Student: The target is a regulatory protein from Actinomycetes. Which part of its surface does this small helical binder cover?

Target: MGPDERERLFDRARECSTTPASWPEADRLWTDVVAAYRDAVRGPGRVDPHDRRQLARALWRHGMLLAARGRAAEGLTPGREAVALFEELNDAARAATGPQRDEALAELITAVLDLAETAYAAGQPTLRMELLDRAVQVGLHTAGPPPNAGPRTREAMGTAYHNQATALLERARTGRSSEADARAAALAASRACELRQRLLDPSRPLSLWEMANTYGIYAQCLVAIGDVDRARMVLDLGNRFAAVLGPAGEQPAAKLRAAAEMLARRQASSRGGRRRFSPPW

Starting binder: MELSLKEIKKRLREILPDSASDDEIEKAAKGLQELAANGSGPEPIRALFRESDDDPDIAILRFIFRSPF

Predicted complex (target, then binder):
């Protein structure tokens, strides 16, 4: 299969991935795309770095598609292989230009984050948490503190902290270390807010959406640890961001409503005269 | 409920720094109004992620899969 035919197949698989009705065809196409790029990287001669990158990108997408189709355990294999290839590409980019290096690191972080969610859907919450930590640590180790990172990596780090906060808060609701996990979640959510605030671009509705979504998680974390005054301030900010999005903002708005409900439950417990700690869940 | 362009601009001024220009606010408000005109259901969500400059297929997969984002 020639290079142009591989790229057309890749583009067809991407197109089919955007519509759930086409996902059975996308699954078959990603299998063919992966096979074509494996042949290209294993063939005679020097490996084109583009072909290795496209192989990693195809494996990453195929793993996510399998997870979206309810086959998350099967998605772990291509997802792990994608991460391994992105690690090699990130290592190779150490001598590249700043923008090329930023892109390679951001893709690696994002692939690790998507693998974490595949692991969670496959019933592996411990692996999910390990991968979320790995995404954060890869960013910090390679680029240093976020102000020193390029813009693509800063965006990916914002998502890493947001997803980490979400997972820690979920664990707090069901685990033995409820208070410790809620405090760790609040810290991660605060870091996500800082990054997403600095990256805020009102000409991009997705930027507003992400900001509202992170305020929603942060408000929930703040209620959980009893920082009621800050929770109210964050709720007010988050609701303002969600309000400009209309129907597209429903997911963030739902998180903000959940935070408000948690706050109301905490308030009602106090009116009952109870002095004992009463978590809002 | 659909918001007027005037109301969208008002809400944007409440969340943006005072340094945001009238032209920036106008451009953002028109984009948000167009997004909202897709109605209810999944189409406004898809329109939001189709305007991603990066990987719209990945973003759509994350949204449908219910990734935290």
């Amino acid at each position: 299969m020639g290079p142009d035919e591989r790229e057309r197949l890749f583009d067809r698989a991407r197109e089919c991935s955007t519509t759930p009705a086409s996902w059975p065809e996308a699954d078959r196409l990603w299998t063919d795309v992966v096979a074509a790029y494996r042949d290209a990287v294993r063939g005679p001669g020097r490996v084109d770095p583009h072909d290795r990158r496209q192989l990693a990108r195809a494996l990453w997408r195929h793993g996510m598609l399998l997870a979206a189709r309810g086959r998350a355990a099967e998605g772990l294999t291509p997802g792990r292989e994608a991460v391994a290839l992105f690690e090699e590409l990130n290592d190779a980019a150490r001598a590249a230009t700043g923008p090329q290096r930023d892109e390679a690191l951001a893709e690696l972080i994002t692939a690790v984050l998507d693998l974490a969610e595949t692991a969670y859907a496959a019933g592996q919450p411990t692996l999910r948490m390990e991968l979320l930590d790995r995404a954060v640590q890869v960013g910090l180790h390679t680029a240093g503190p976020p102000p020193n990172a390029g813009p693509r990596t800063r965006e990916a780090m914002g998502t890493a902290y947001h997803n980490q906060a979400t997972a820690l808060l979920e664990r707090a609701r069901t685990g033995r270390s409820s208070e410790a996990d809620a405090r760790a979640a609040a810290l991660a959510a605060s870091r996500a807010c800082e990054l997403r605030q600095r990256l805020l671009d009102p000409s991009r509705p997705l930027s507003l959406w992400e900001m509202a979504n992170t305020y929603g998680i942060y408000a929930q974390c703040l209620v959980a640890i009893g920082d009621v005054d800050r929770a109210r301030m964050v709720l007010d900010l988050g609701n303002r961001f969600a309000a400009v999005l209309g129907p597209a903002g429903e997911q963030p708005a739902a998180k903000l409503r959940a935070a408000a409900e948690m706050l109301a439950r905490r308030q009602a417990s106090s009116r009952g005269g109870r002095r004992r700690f009463s978590p809002p869940w | 409920m659909e918001l007027s362009l005037k109301e969208i601009k008002k809400r944007l001024r409440e969340i943006l720094p005072d340094s945001a220009s009238d032209d920036e606010i106008e451009k953002a408000a028109k984009g948000l109004q167009e997004l909202a005109a897709n109605g209810s259901g999944p189409e406004p969500i898809r329109a939001l992620f189709r305007e991603s400059d990066d990987d719209p297929d990945i973003a759509i997969l994350r949204f449908i899969f219910r990734s935290p984002f």

Tutor: A mostly helical face. One side offers the nonpolar Trp23 and Met64 beside the charged Arg14, Arg61 and Asp114. The other runs from the Pro202 loop past Leu208 and Trp209 to Ala248. All structures and outcomes here are computed, and none has been measured.

Student: The binder's Leu12 grazes the target's Leu208 and Val244, its Pro44 meets Ala248, and its Ile64 meets Pro20 and Trp23. Would L12N/P44K/I64E hurt binding?

Tutor: Yes, it's predicted to hurt badly. No reliable pose emerges, so new contacts can't be read. Putting polar groups against three nonpolar patches may be responsible.

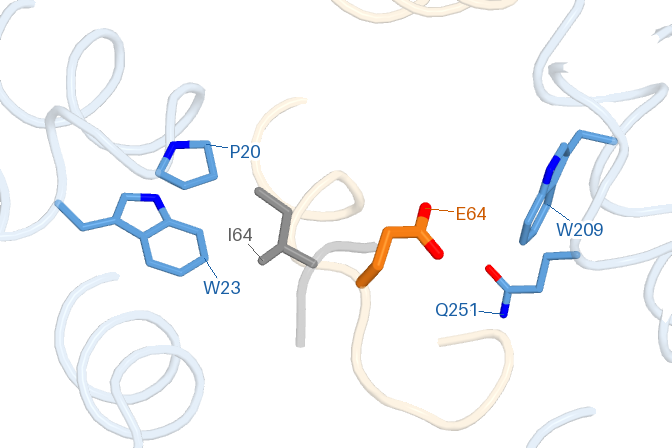
I64E near the target's Pro20 and Trp23, with the old side chain gray, the new one orange and target residues blue. The close-ups each come from a single predicted structure, whose polar contacts are dashed; only those that persist from model to model count as bonds in the text.

Student: The binder's Leu16 touches Pro202, Ile45 touches Ala248, and Phe65 touches Ala67, Ala68 and Ala121. Would switching to L16F/I45M/F65I improve our hit?

Tutor: Yes, a predicted improvement, making it the incumbent, the design we build on. Phe16 adds the target's Leu200 and Leu208, Met45 adds Trp209, and Ile65 trades Ala121 for Met64 and Glu117. Broader packing probably helps, though the swaps can't be judged separately.

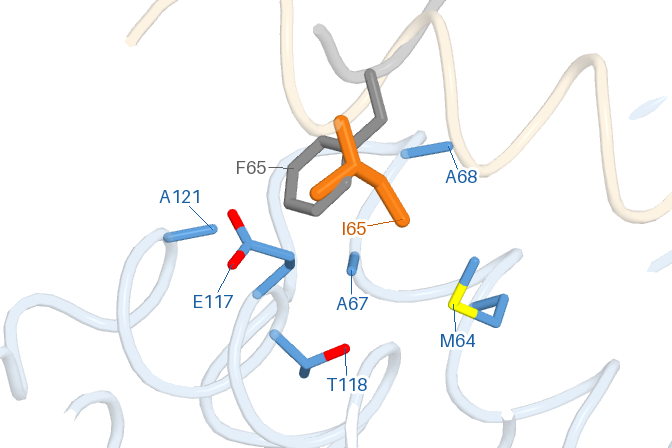
F65I beside the target's Met64, Ala67, Ala68 and Glu117.

Student: The binder's Met45 lies on Trp209 and Ala248, Leu61 on Trp23, Met64 and Leu65, and Ile64 on Trp23. Does M45F/L61D/I64V cost us anything?

Tutor: Yes, binding is predicted to weaken. The pose moves, Phe45 keeps only Trp209, and Val64 hardly reaches the target. Asp61 pairs with the target's Arg61, perhaps poor compensation for the leucine's hydrophobic contacts.

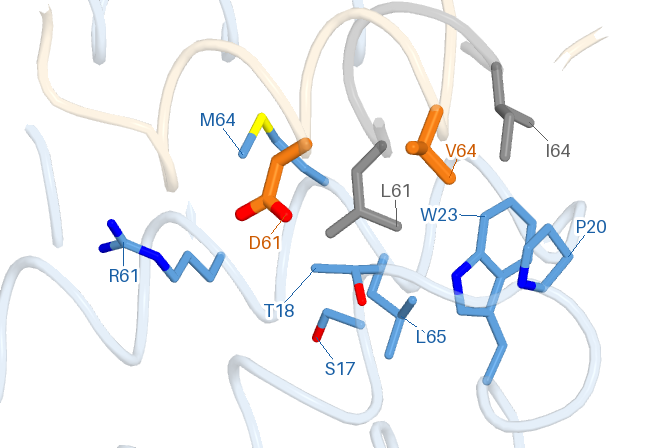
L61D and I64V near the target's Trp23, Arg61 and Met64.

Student: The binder's Phe16 rests on Leu200, Pro202 and Leu208. Claim: the F16Y mutant beats the incumbent. Agree or disagree?

Tutor: Disagree; it's modelled to bind worse. Tyrosine keeps the same partners, so contacts don't explain it. Its hydroxyl may be costly to bury there.

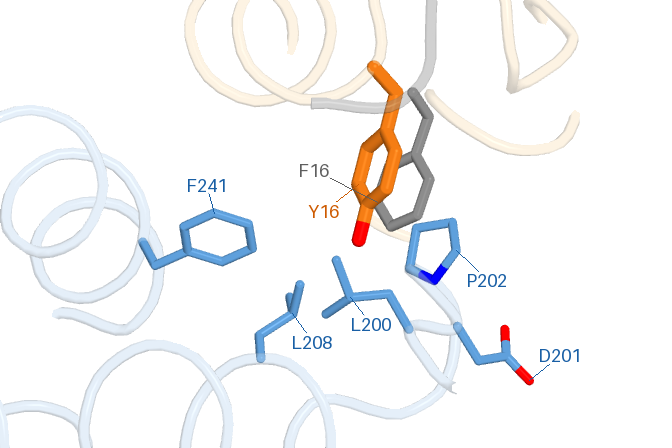
F16Y among the target's Leu200, Pro202 and Leu208.

Student: The binder's Ile65 contacts Met64, Ala67, Ala68 and Glu117. True or false: the I65Y mutant binds less tightly.

Tutor: False; it's predicted to bind more tightly and becomes the incumbent. Tyr65 settles on the target's Pro20 and Trp23 instead, rings that plausibly suit an aromatic neighbor. The binder's backbone also gains hydrogen bonds to Gln251 and Lys255.

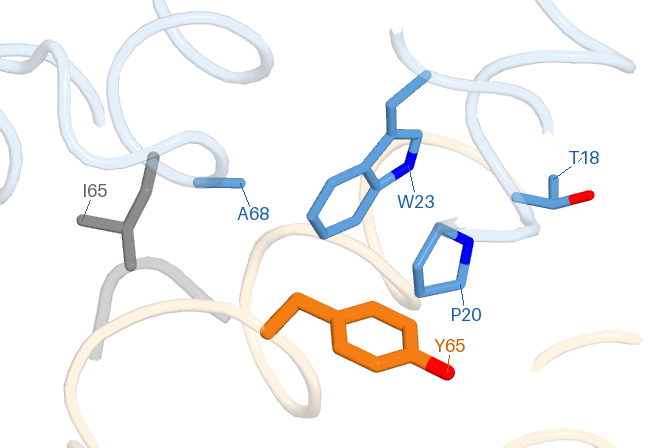
I65Y near the target's Pro20 and Trp23, with the old binder laid onto the new pose.

Student: The binder's Phe16 covers the Pro202 loop and Leu208, Leu32 touches Pro205, Leu208 and Val244, and Tyr65 touches Pro20 and Trp23. Assess whether F16Y/L32I/Y65L damages binding.

Tutor: It does; predicted binding suffers greatly. Ile32 adds the target's Leu245, but Tyr16 loses Asp201 and Leu65 moves to Met64 and Ala67. Leaving Pro20 and Trp23 probably compounds the cost of Tyr16.

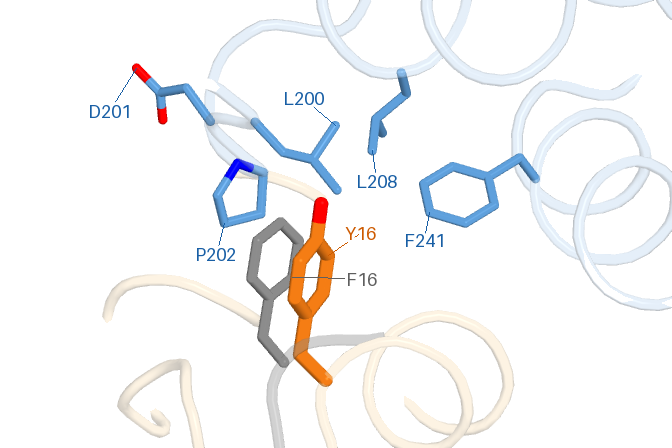
F16Y beside the target's Leu200, Asp201, Pro202 and Leu208.

Student: The binder's Pro44 sits on Pro247 and Ala248, Asp55 pairs with Arg61, and Asp57 with Arg14 and Arg61. Would P44S/D55Q/D57W hurt?

Tutor: Yes, it's expected to. Trp57 spreads over the target's Arg14, Ser17, Thr18, Trp30 and Arg61, but Gln55 has no stable partner and Ser44 only brushes Ala248. Those arginines seem to prefer acids to bulk.

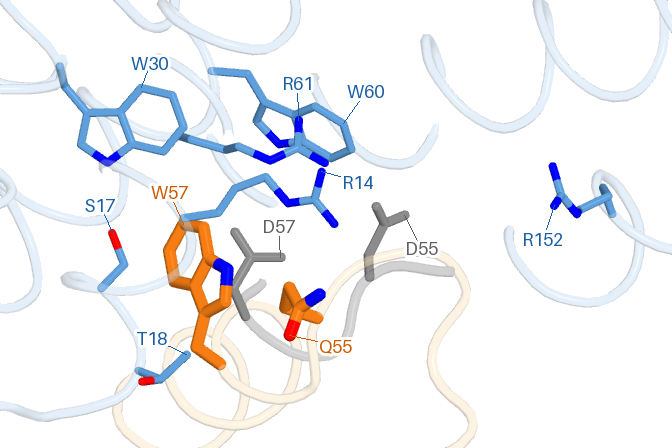
D57W and D55Q near the target's Arg14, Trp30 and Arg61.

Student: The binder's Phe16 covers that same loop and Leu208, Ala36 grazes Pro247, and Arg46 hydrogen-bonds to Thr18's backbone. Would F16Q/A36R/R46L improve on the incumbent?

Tutor: No, a predicted setback. Arg36 bonds to the backbone of the target's Ala243 and Val244, but Gln16 loses Asp201 and Leu208, and Leu46's side chain can't hydrogen-bond. The binder's Tyr65 also leaves its partners, so several losses may contribute.

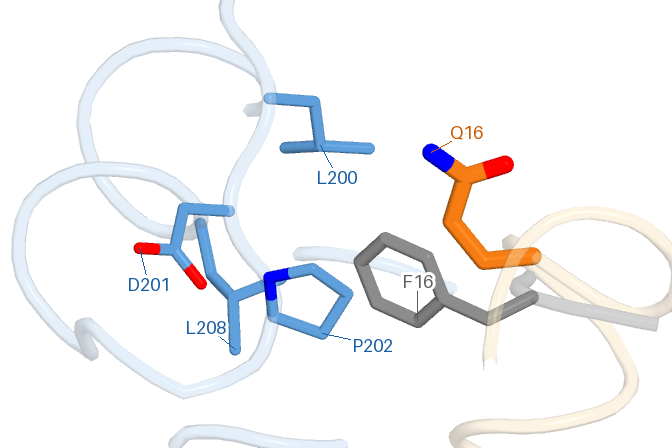
F16Q beside the target's Leu200, Pro202 and Leu208.

Student: The binder's Arg46 has that Thr18 bond, Glu51 has no steady partner, and Phe69's backbone bonds to Lys255. Does R46K/E51A/F69Q cost us binding?

Tutor: No, it gains predicted binding and is now the incumbent. Lys46 preserves the bond, while Ala51 and Gln69 make no lasting contact. The benefit may be indirect: the binder's Met45 reaches Gln251, Leu48 reaches Ala248, and Ser52 bonds to Leu206's backbone.

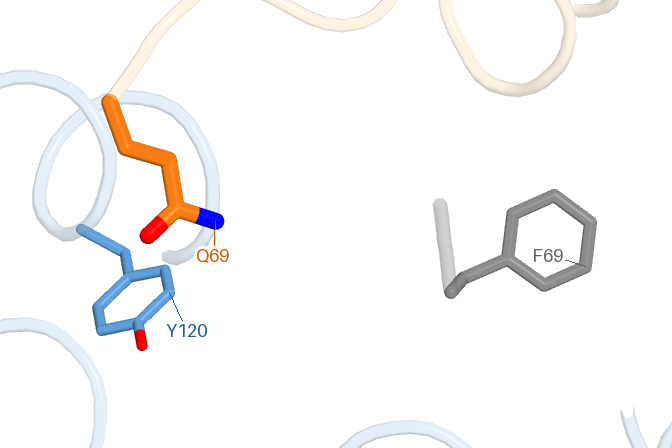
F69Q near the target's Tyr120, with the old binder laid onto the new pose.

Student: The binder's Glu14 skims Arg240, Met45 touches Trp209, Ala248 and Gln251, and Arg62 lies on Met64 and pairs with Asp114. Claim: E14Q/M45Y/R62Q binds better. Agree?

Tutor: Disagree; it's computed to bind far worse. Gln14 still skims Arg240, Tyr45 holds nothing steadily, and Gln62 reduces the Asp114 salt bridge to a hydrogen bond. Either loss could matter.

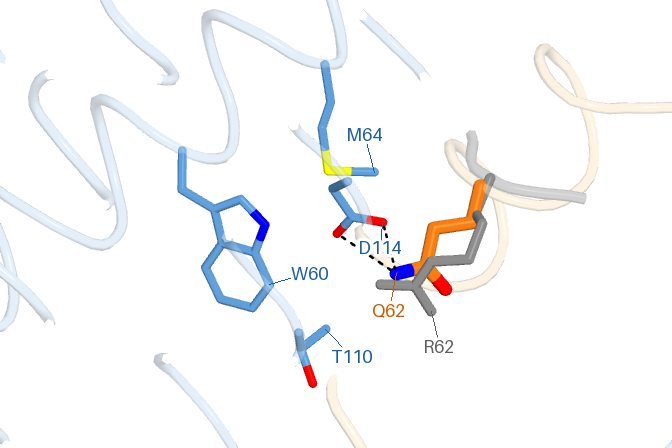
R62Q beside the target's Met64 and Asp114.

Student: The binder's Arg11 touches Val244, Leu35 touches Pro205, and Ile58 touches Trp60 and Met64. True or false: R11Q/L35I/I58L binds less tightly.

Tutor: False; predicted binding tightens, and it takes over as incumbent. All keep their partners, and Leu58 adds the target's Arg61. The binder's Glu14 and Ile15 also engage Arg240, perhaps because removing Arg11's positive charge eases their approach.

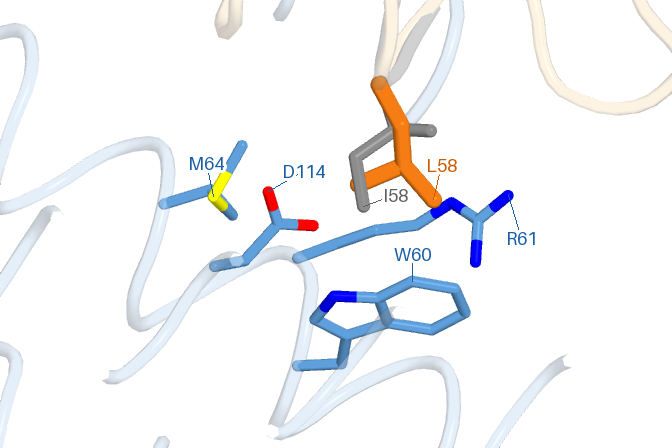
I58L among the target's Trp60, Arg61 and Met64.

Student: The binder's Leu48 nestles among Pro205, Leu206, Trp209 and Ala248, Asp55 pairs with Arg61, and Pro56 grazes Arg14. Assess whether L48Y/D55E/P56T damages binding.

Tutor: It does, severely, in the prediction. Tyr48 adds the target's Leu245 and a bond to Pro205's backbone, yet neighboring contacts vanish, suggesting crowding. Glu55 keeps its salt bridge but nears the target's like-charged Glu107. Thr56 still only grazes Arg14.

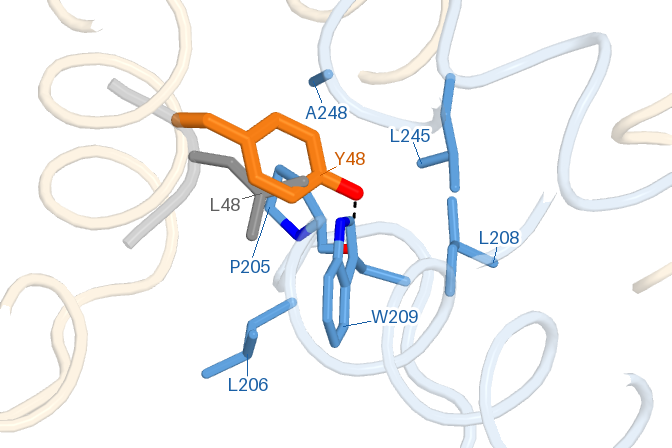
L48Y among the target's Pro205, Leu206, Trp209 and Leu245.

Student: The binder's Gln11 touches Val244, Met45 touches Trp209, Ala248 and Gln251, and Asp53 touches Leu206. Would Q11I/M45I/D53G hurt?

Tutor: No, likely no real effect on predicted binding, so the incumbent stays. Ile11 adds the target's Arg240, Ile45 keeps only Trp209, and Gly53 loses contact. Gains and losses may cancel.

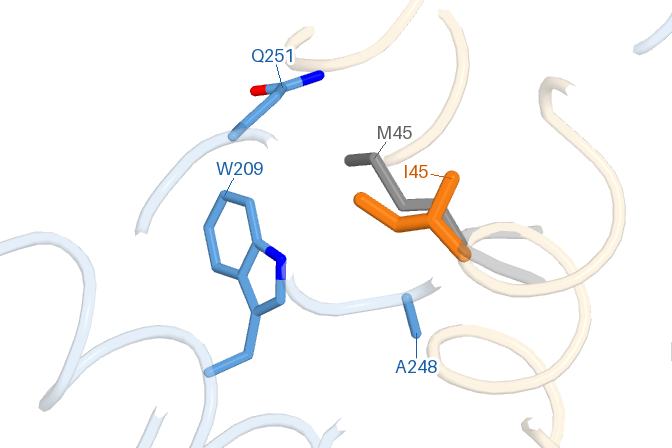
M45I near the target's Trp209, Ala248 and Gln251.

Student: The binder's Leu12 grazes Leu208, Phe63 meets Trp209 and bonds through its backbone to Gln251, and Tyr65 meets Pro20 and Trp23. Would L12H/F63M/Y65L improve our hit?

Tutor: No, a large predicted setback, with a displaced pose. His12 touches the target's Val244 and bonds to Pro202's backbone, but Met63 disengages and Leu65 touches only Ala67. Losing both aromatic anchors is a plausible cause.

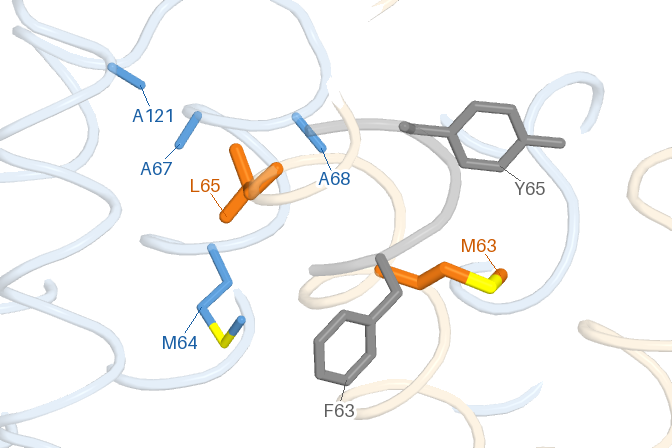
Y65L and F63M with the target's Met64, Ala67 and Ala68, the old binder laid onto the new pose.

Student: Which design comes out best?

Tutor: The one carrying R11Q/L16F/L35I/I45M/R46K/E51A/I58L/F65Y/F69Q. It has a confident modelled interface and is predicted to bind far better than the start.

Final binder: MELSLKEIKKQLREIFPDSASDDEIEKAAKGLQEIAANGSGPEPMKALFRASDDDPDLAILRFIYRSPQ

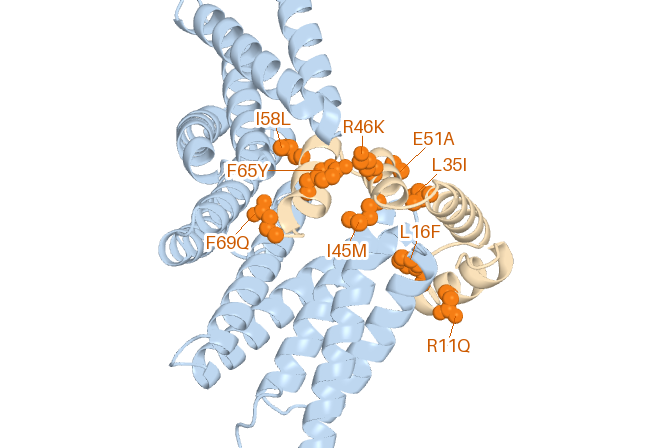
The final complex, with the target pale blue, the binder pale orange and side chains that differ from the start as orange spheres.

Student: So what does this target want?

Tutor: Single swaps give the clearest evidence. The predictions favor phenylalanine over tyrosine at binder position 16, against the Pro202 loop, and tyrosine over isoleucine at 65, against Pro20 and Trp23.

More tentatively, they favor a nonpolar core: leucine at 58 and 61 against the target's Met64, and Met45, Leu48 and Phe63 around its Trp209. At the edges they favor aspartates at 55 and 57 facing the arginines, Arg62 facing Asp114, and lysine or arginine at 46 for Thr18's backbone.

They disfavor mutants with polar groups on nonpolar patches, aromatic rings at 45 or 48, or leucine at 65. Extra contacts alone don't guarantee better predicted binding.